# Fitting a nanobody to a CULT domain

How does a binder cover aromatic rings while also satisfying the polar backbone around them? That is the problem posed by this site on a CULT domain-containing protein from Filarioidea, where strands bearing tryptophan and phenylalanine lie among loops that offer hydrogen bonds.

Target sequence: MLVGGARSGSWSGSRAKGGDVVSSNILIDIQVYHRYMYLLWLMCYVVLTVPAGSMTLLCRNCGHSIVKGSALTNEKSAKAIRSYNMSILGRNQLVQVFENAVPEKFDVITASTAELELTGKSHIADTWWPNYEWTVCICPRCGFHLGWSFQSGNIQAKVHKSFVGLVLDYLISEGYVNVMTWVPQFGDG

Starting nanobody: QVQLQESGGGLVQAGGSLRLSCAASGNLSRFNATGWYRQAPGKEREFVASINPFRKTNYADSVKGRFTISRDNAKNTVYLQMNSLKPEDTAVYYCAVGNPGAMGGSSELAYWGQGTQVTVSS

All structures and outcomes here come from computation and still need testing at the bench. Residues are numbered sequentially along each chain, without an antibody scheme. Each variant is made from, and compared with, the best design so far, called the parent.

## CDR3 and the aromatic cluster

Binder M103 lies against target D126, T127, W128, W134, W148 and F150. What is the effect of M to P at position 103?

Prediction: The replacement is predicted to be neutral, and the parent stays. Proline keeps the aromatic contacts but misses target D126 and T127. Binder A102 gains contact with target W134, while binder Y37 loses its hydrogen bond to the backbone of target V102. Gains and losses may offset each other.

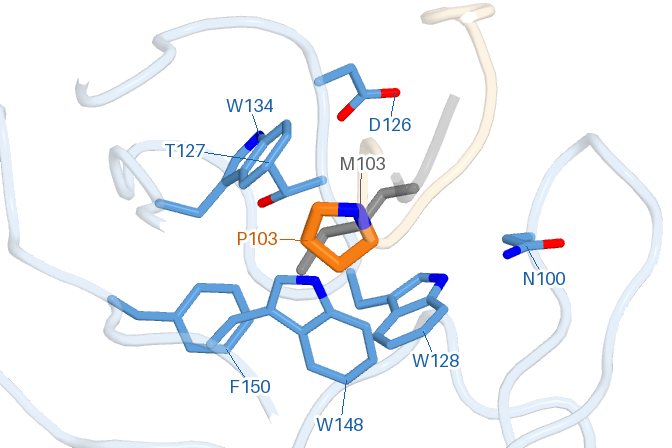
M to P at position 103 near target W128, W134, W148 and F150, with the old side chain gray, the new one orange and target residues blue. Each close-up shows one of several predicted models, with close polar atoms joined by dashes; some don't hold up in repeat predictions, and the text doesn't count them.

With methionine covering that same patch in the parent, how does M to R at position 103 fare?

Prediction: The variant ranks about the same, so methionine remains. Arginine touches target W128, W134 and W148, giving up the rest. Its long chain and flat cationic tip can both lie against rings, which may explain the tolerance.

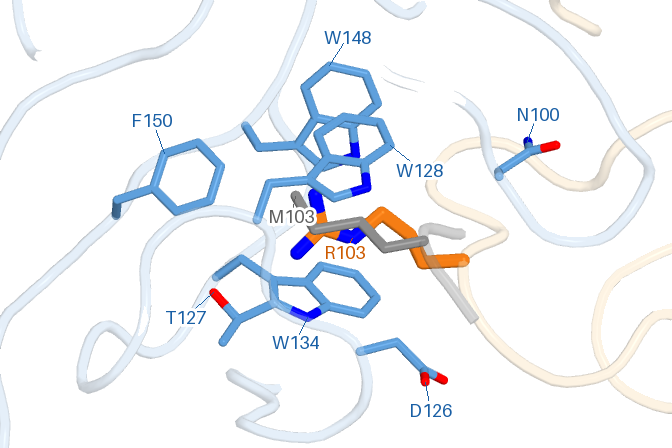
M to R at position 103, with target W128, W134, W148 and F150.

## The flanking contacts

Binder K56, in CDR2, forms a salt bridge with target D169. What follows from K to R at position 56?

Prediction: Computed binding is essentially unchanged, and the parent is kept. Arginine finds no lasting partner on the target, suggesting that the salt bridge contributes little.

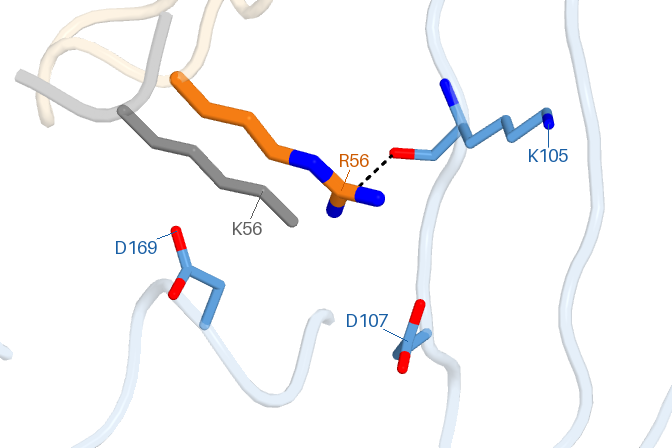
K to R at position 56, with target K105, D107 and D169.

Binder S29, in CDR1, only grazes target F144. What does S to Y at position 29 do?

Prediction: Predicted affinity holds level, and serine stays. Tyrosine makes no consistent target contact, so its larger surface apparently goes unused.

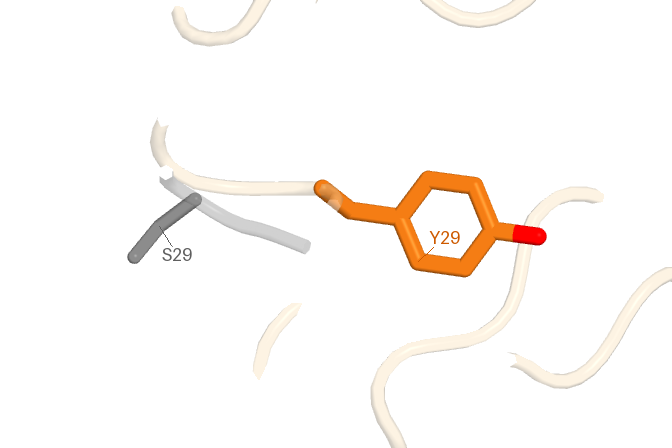
S to Y at position 29, with the old binder overlaid on the new pose and no target residue near enough to draw.

Binder P53 touches target F144, binder F54 rests on target R60, F144 and Y170, and binder G105 in CDR3 skims target A101 and D126. What happens with P to A at position 53, F to R at position 54 and G to L at position 105 together?

Prediction: The modelled interface improves, and this variant becomes the parent. In a shifted pose, A53 has no steady contact, R54 lies on target F144 and Y170 and hydrogen-bonds to the backbone of H145, and L105 meets target A101 and V102. Binder F47 reaches target V102, and binder N52 touches and hydrogen-bonds to target E104 as binder A33 leaves it. This variant alone cannot divide the credit among its replacements.

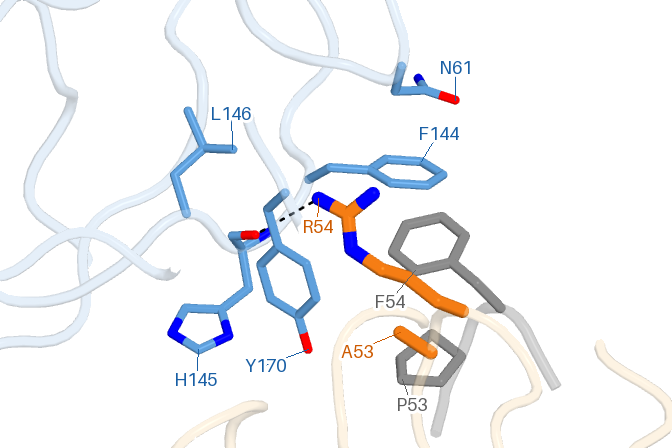
F to R at position 54 and P to A at position 53 near target F144, H145 and Y170, with the old binder overlaid on the new pose.

## The A101–V102 loop and the F144 patch of the target

Binder L105 now sits against target A101 and V102. How does L to W at position 105 compare?

Prediction: Predicted affinity rises sharply, and W105 is carried forward. Tryptophan touches the same residues, but its broad ring plausibly covers them more fully. Elsewhere, binder N99 gains contact with target V136, while binder Y37 and N52 stop packing against target V102 and E104, respectively.

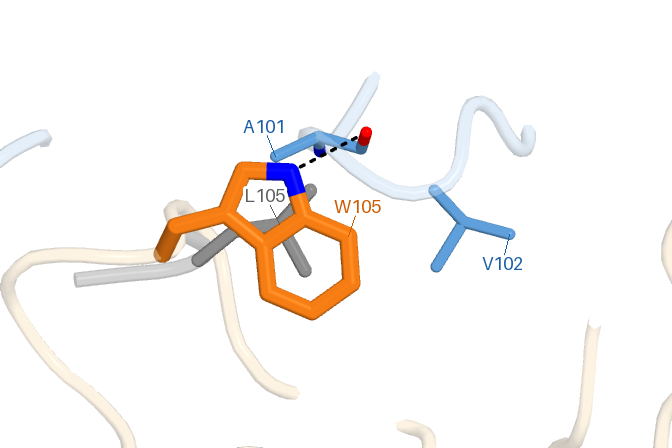
L to W at position 105 beside target A101 and V102.

Binder R54 contacts target F144 and Y170 and bonds to the backbone of H145. What is expected of R to I at position 54?

Prediction: The variant ranks worse and is set aside. Isoleucine still meets both rings, but its side chain cannot form the hydrogen bond, a likely part of the cost. The backbone of binder A102 also loses its bond to target N100.

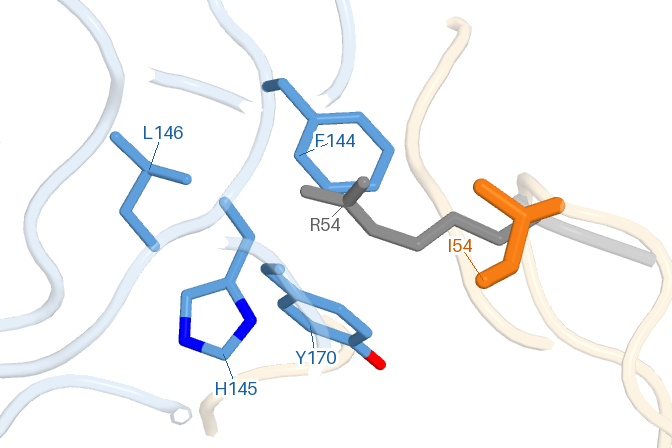
R to I at position 54, with target F144, H145 and Y170.

Binder W105 covers target A101 and V102. What results from W to A at position 105?

Prediction: Computed binding goes down steeply, so tryptophan stays. Alanine only brushes target A101 and D126. Binder F31 also leaves target G143 and F144, and binder R54 loses its bond to target H145. Together with the leucine comparison, this suggests that a large surface at 105 helps seat the whole binder.

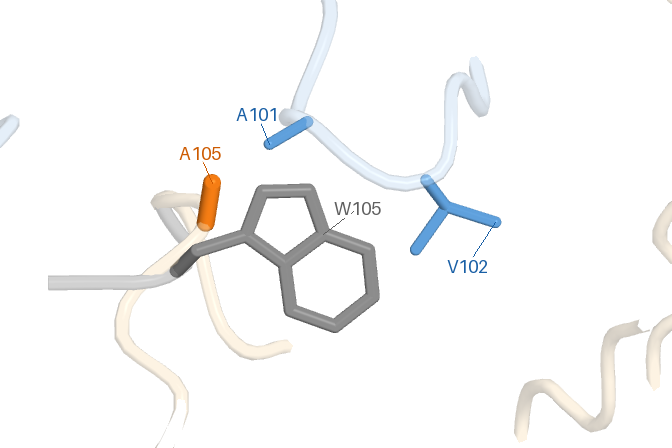
W to A at position 105 beside target A101 and V102.

Binder R54 engages target F144, H145 and Y170, binder N99 touches target V136, and binder S107 has no stable target contact. What about R to G at position 54, N to F at position 99 and S to G at position 107 combined?

Prediction: The modelled interface deteriorates markedly, and none is kept. Neither glycine holds a target contact, while F99 lies against target V136 and H145. The pose moves: binder A33 meets target V102, binder Y37 loses its bond there, and binder F31 leaves target G143 and F144. Removing arginine may contribute, but the effects cannot be separated.

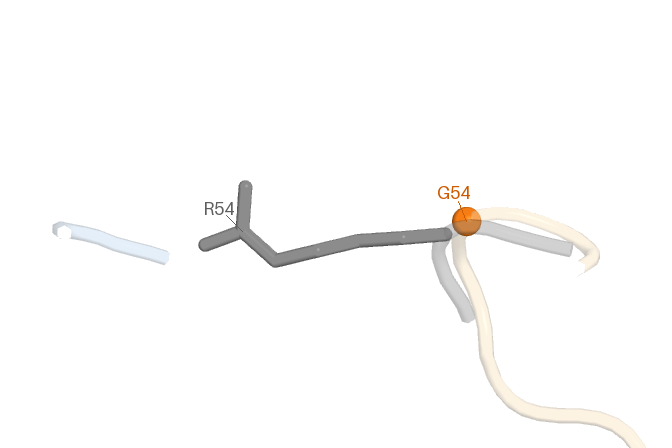
R to G at position 54, with the old binder overlaid on the new pose and no target residue within drawing range.

The parent's R54 pairs ring contacts at target F144 and Y170 with a bond to the H145 backbone. How does R to N at position 54 fare?

Prediction: The replacement is predicted to be strongly deleterious, and arginine remains. Asparagine touches target F144 and hydrogen-bonds to Y170. Binder N52 also bonds to target Y170 and packs against E104, but binder F31 and N99 lose target F144 and V136, respectively. Polarity alone seems insufficient, perhaps because asparagine is too short to reach the H145 backbone.

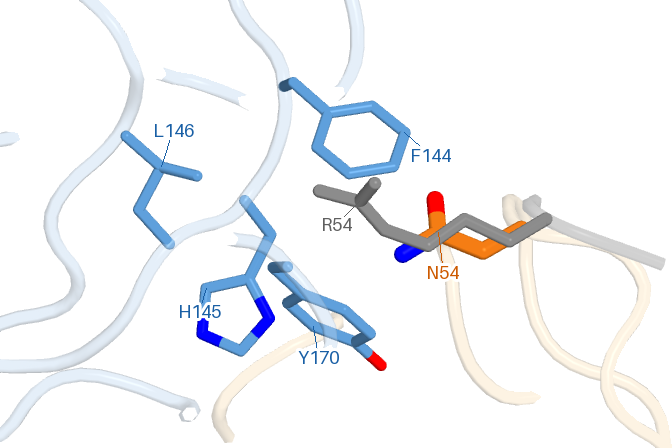
R to N at position 54 near target F144, H145 and Y170.

Binder A53 makes no sustained contact with the target. What is the effect of A to P at position 53?

Prediction: Computed binding goes up, and the starting proline returns in a new parent. It rests against target F144, with no other contact changing. That packing, perhaps helped by a stiffer loop, is the likely reason. The earlier combined variant may therefore have improved despite its alanine.

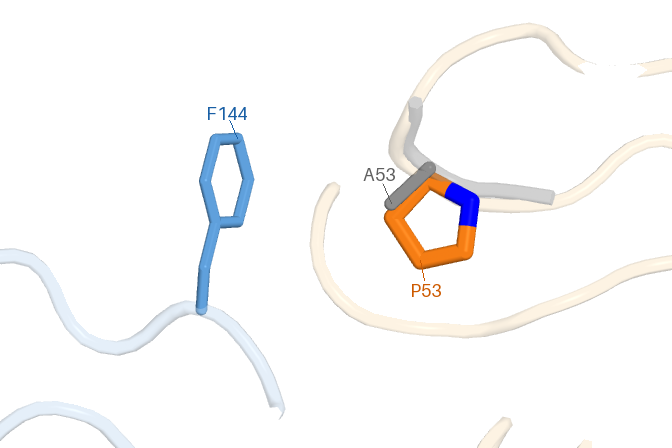
A to P at position 53 beside target F144.

Binder F31 lies on target G143 and F144, and binder R54 on target F144 and Y170, bonding to H145. Binder P100 touches target H145 and bonds through its backbone to target N100. What follows from F to L at position 31, R to F at position 54 and P to I at position 100?

Prediction: The variant ranks far worse, and the parent stands. L31 touches target I138 instead, F54 keeps only target F144, and I100 keeps its backbone bond but loses target H145. Binder F47 and N99 lose target V102 and V136, respectively, and the backbone bond between binder M103 and target A101 disappears. No single replacement can be blamed from this comparison.

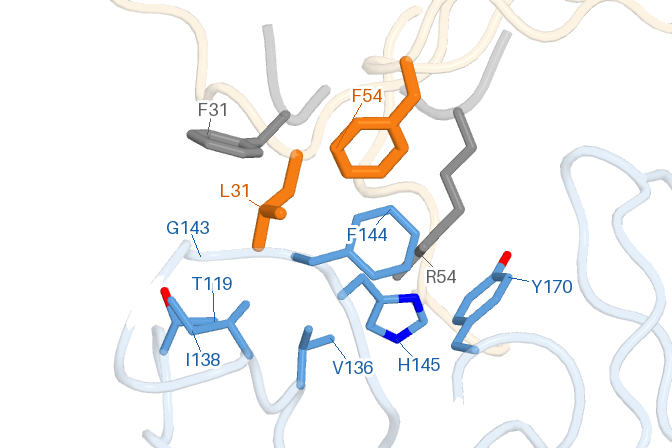
R to F at position 54 and F to L at position 31, with target I138, G143, F144, H145 and Y170.

Starting again from arginine's contacts with target F144, H145 and Y170, what does R to F at position 54 do alone?

Prediction: Predicted affinity falls a long way, so arginine is retained. Phenylalanine meets target R60, F144 and Y170 but offers no hydrogen bond to H145. Binder A102 loses target W134, and binder M103 loses its backbone bond to target A101. This isolates a preference for arginine over the starting residue and suggests that ring packing alone is not enough.

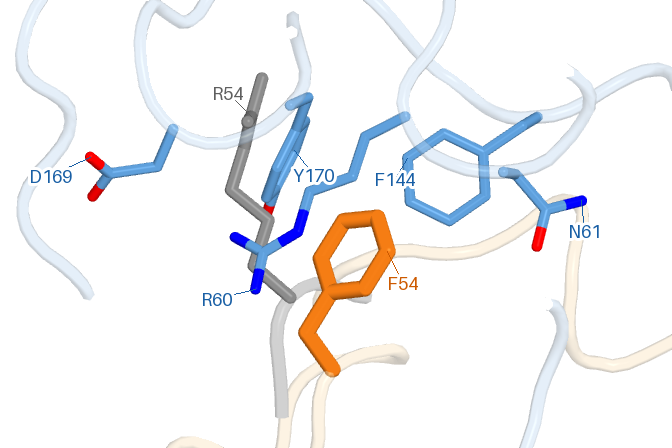
R to F at position 54 near target R60, F144 and Y170, with the old binder overlaid on the new pose.

## Around target W134 and H145

Binder A102 nestles against target W134, and its backbone bonds to target N100. What happens with A to G at position 102?

Prediction: The modelled interface deteriorates greatly, and alanine stays. Glycine makes only glancing contact with either partner. Binder W105 gains a bond to the backbone of target A101, but binder F31 loses target G143 and F144. The methyl group probably supplies packing and restrains a loop that glycine would loosen.

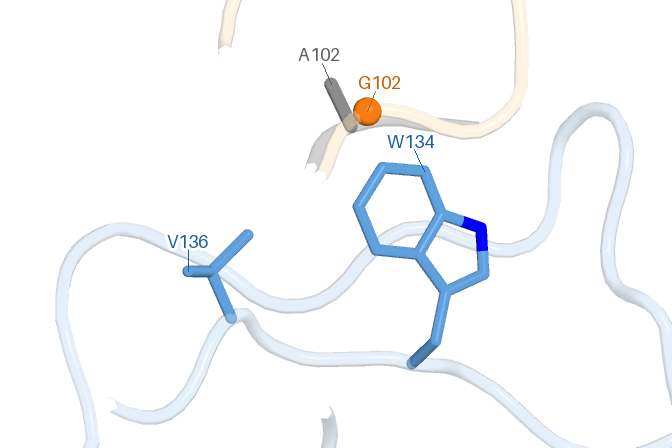
A to G at position 102, with target W134 and V136.

Binder G101 hydrogen-bonds through its backbone to target W148. How does G to L at position 101 compare?

Prediction: The replacement is predicted to be neutral and is not adopted. Leucine keeps the bond and adds contact with target V136 and H145. As the pose shifts, binder Y37 moves its bond from the backbone of target V102 to that of A101, and binder S50 and W105 gain bonds to target V102 and D126, respectively. Binder F31 loses target G143 and F144, which may cancel these gains.

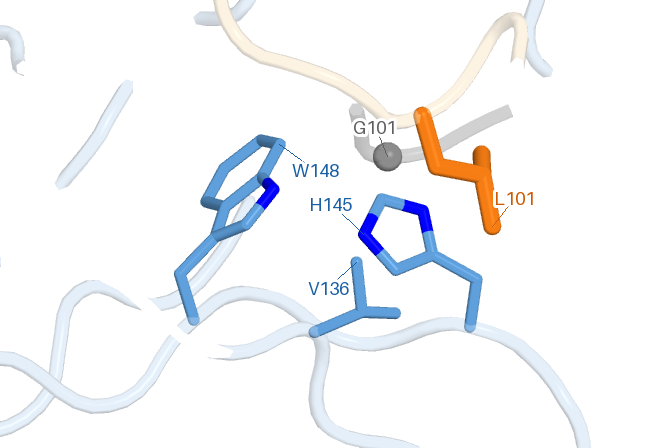
G to L at position 101 near target V136, H145 and W148.

Binder R54 spans target F144 and Y170 while bonding to the H145 backbone. What results from R to L at position 54?

Prediction: Computed binding goes down substantially, leaving the parent in place. Leucine keeps the ring contacts without the hydrogen bond. Binder W105 gains a bond to the backbone of target A101, while binder A102 loses target W134. Every alternative tried at 54 lacks the H145 bond, making it a plausible common cause, though the contacts do not explain why isoleucine costs less in its earlier parent.

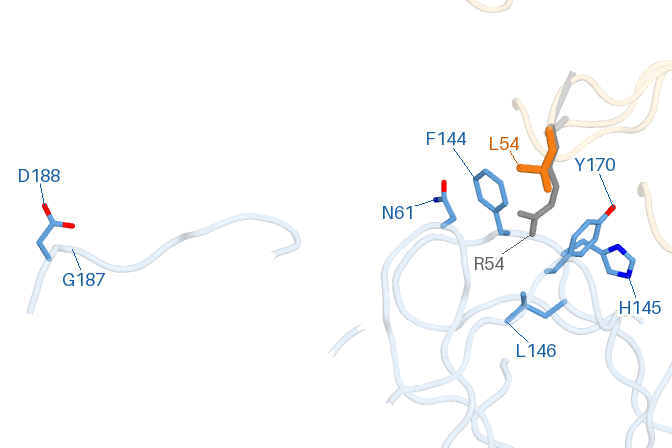
R to L at position 54, with target F144, H145 and Y170.

## The whole interface

The best design overall carries F to R at position 54 and G to W at position 105. It ranks far better than the start, and its interface is predicted with confidence.

Final nanobody: QVQLQESGGGLVQAGGSLRLSCAASGNLSRFNATGWYRQAPGKEREFVASINPRRKTNYADSVKGRFTISRDNAKNTVYLQMNSLKPEDTAVYYCAVGNPGAMGWSSELAYWGQGTQVTVSS

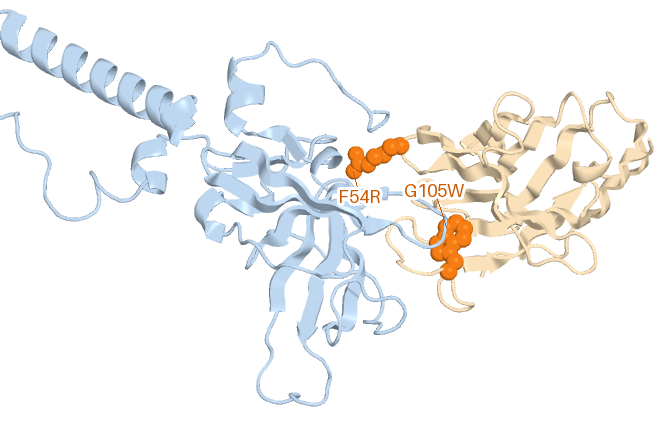
The final complex, with the target pale blue, the binder pale orange and side chains that differ from the start as orange spheres.

The predictions favor a broad aromatic side chain at binder position 105, against the target loop around V102. At binder position 54 they favor arginine, which can lie along target F144 and Y170 while bonding to the H145 backbone. Proline is preferred to alanine at 53, beside target F144, and alanine to glycine at 102, against target W134.

Binder M103 covers the aromatic cluster, although proline and arginine are tolerated there in the starting design, and the CDR3 backbone bonds to target N100, A101 and W148. Binder F31 lies on target G143 and F144, but its contribution is never isolated.

The predictions argue against shrinking binder position 105, removing the methyl at 102, or placing a purely hydrophobic or short polar residue at 54. They show no reward for the larger side chains tried at 29, 56 and 101.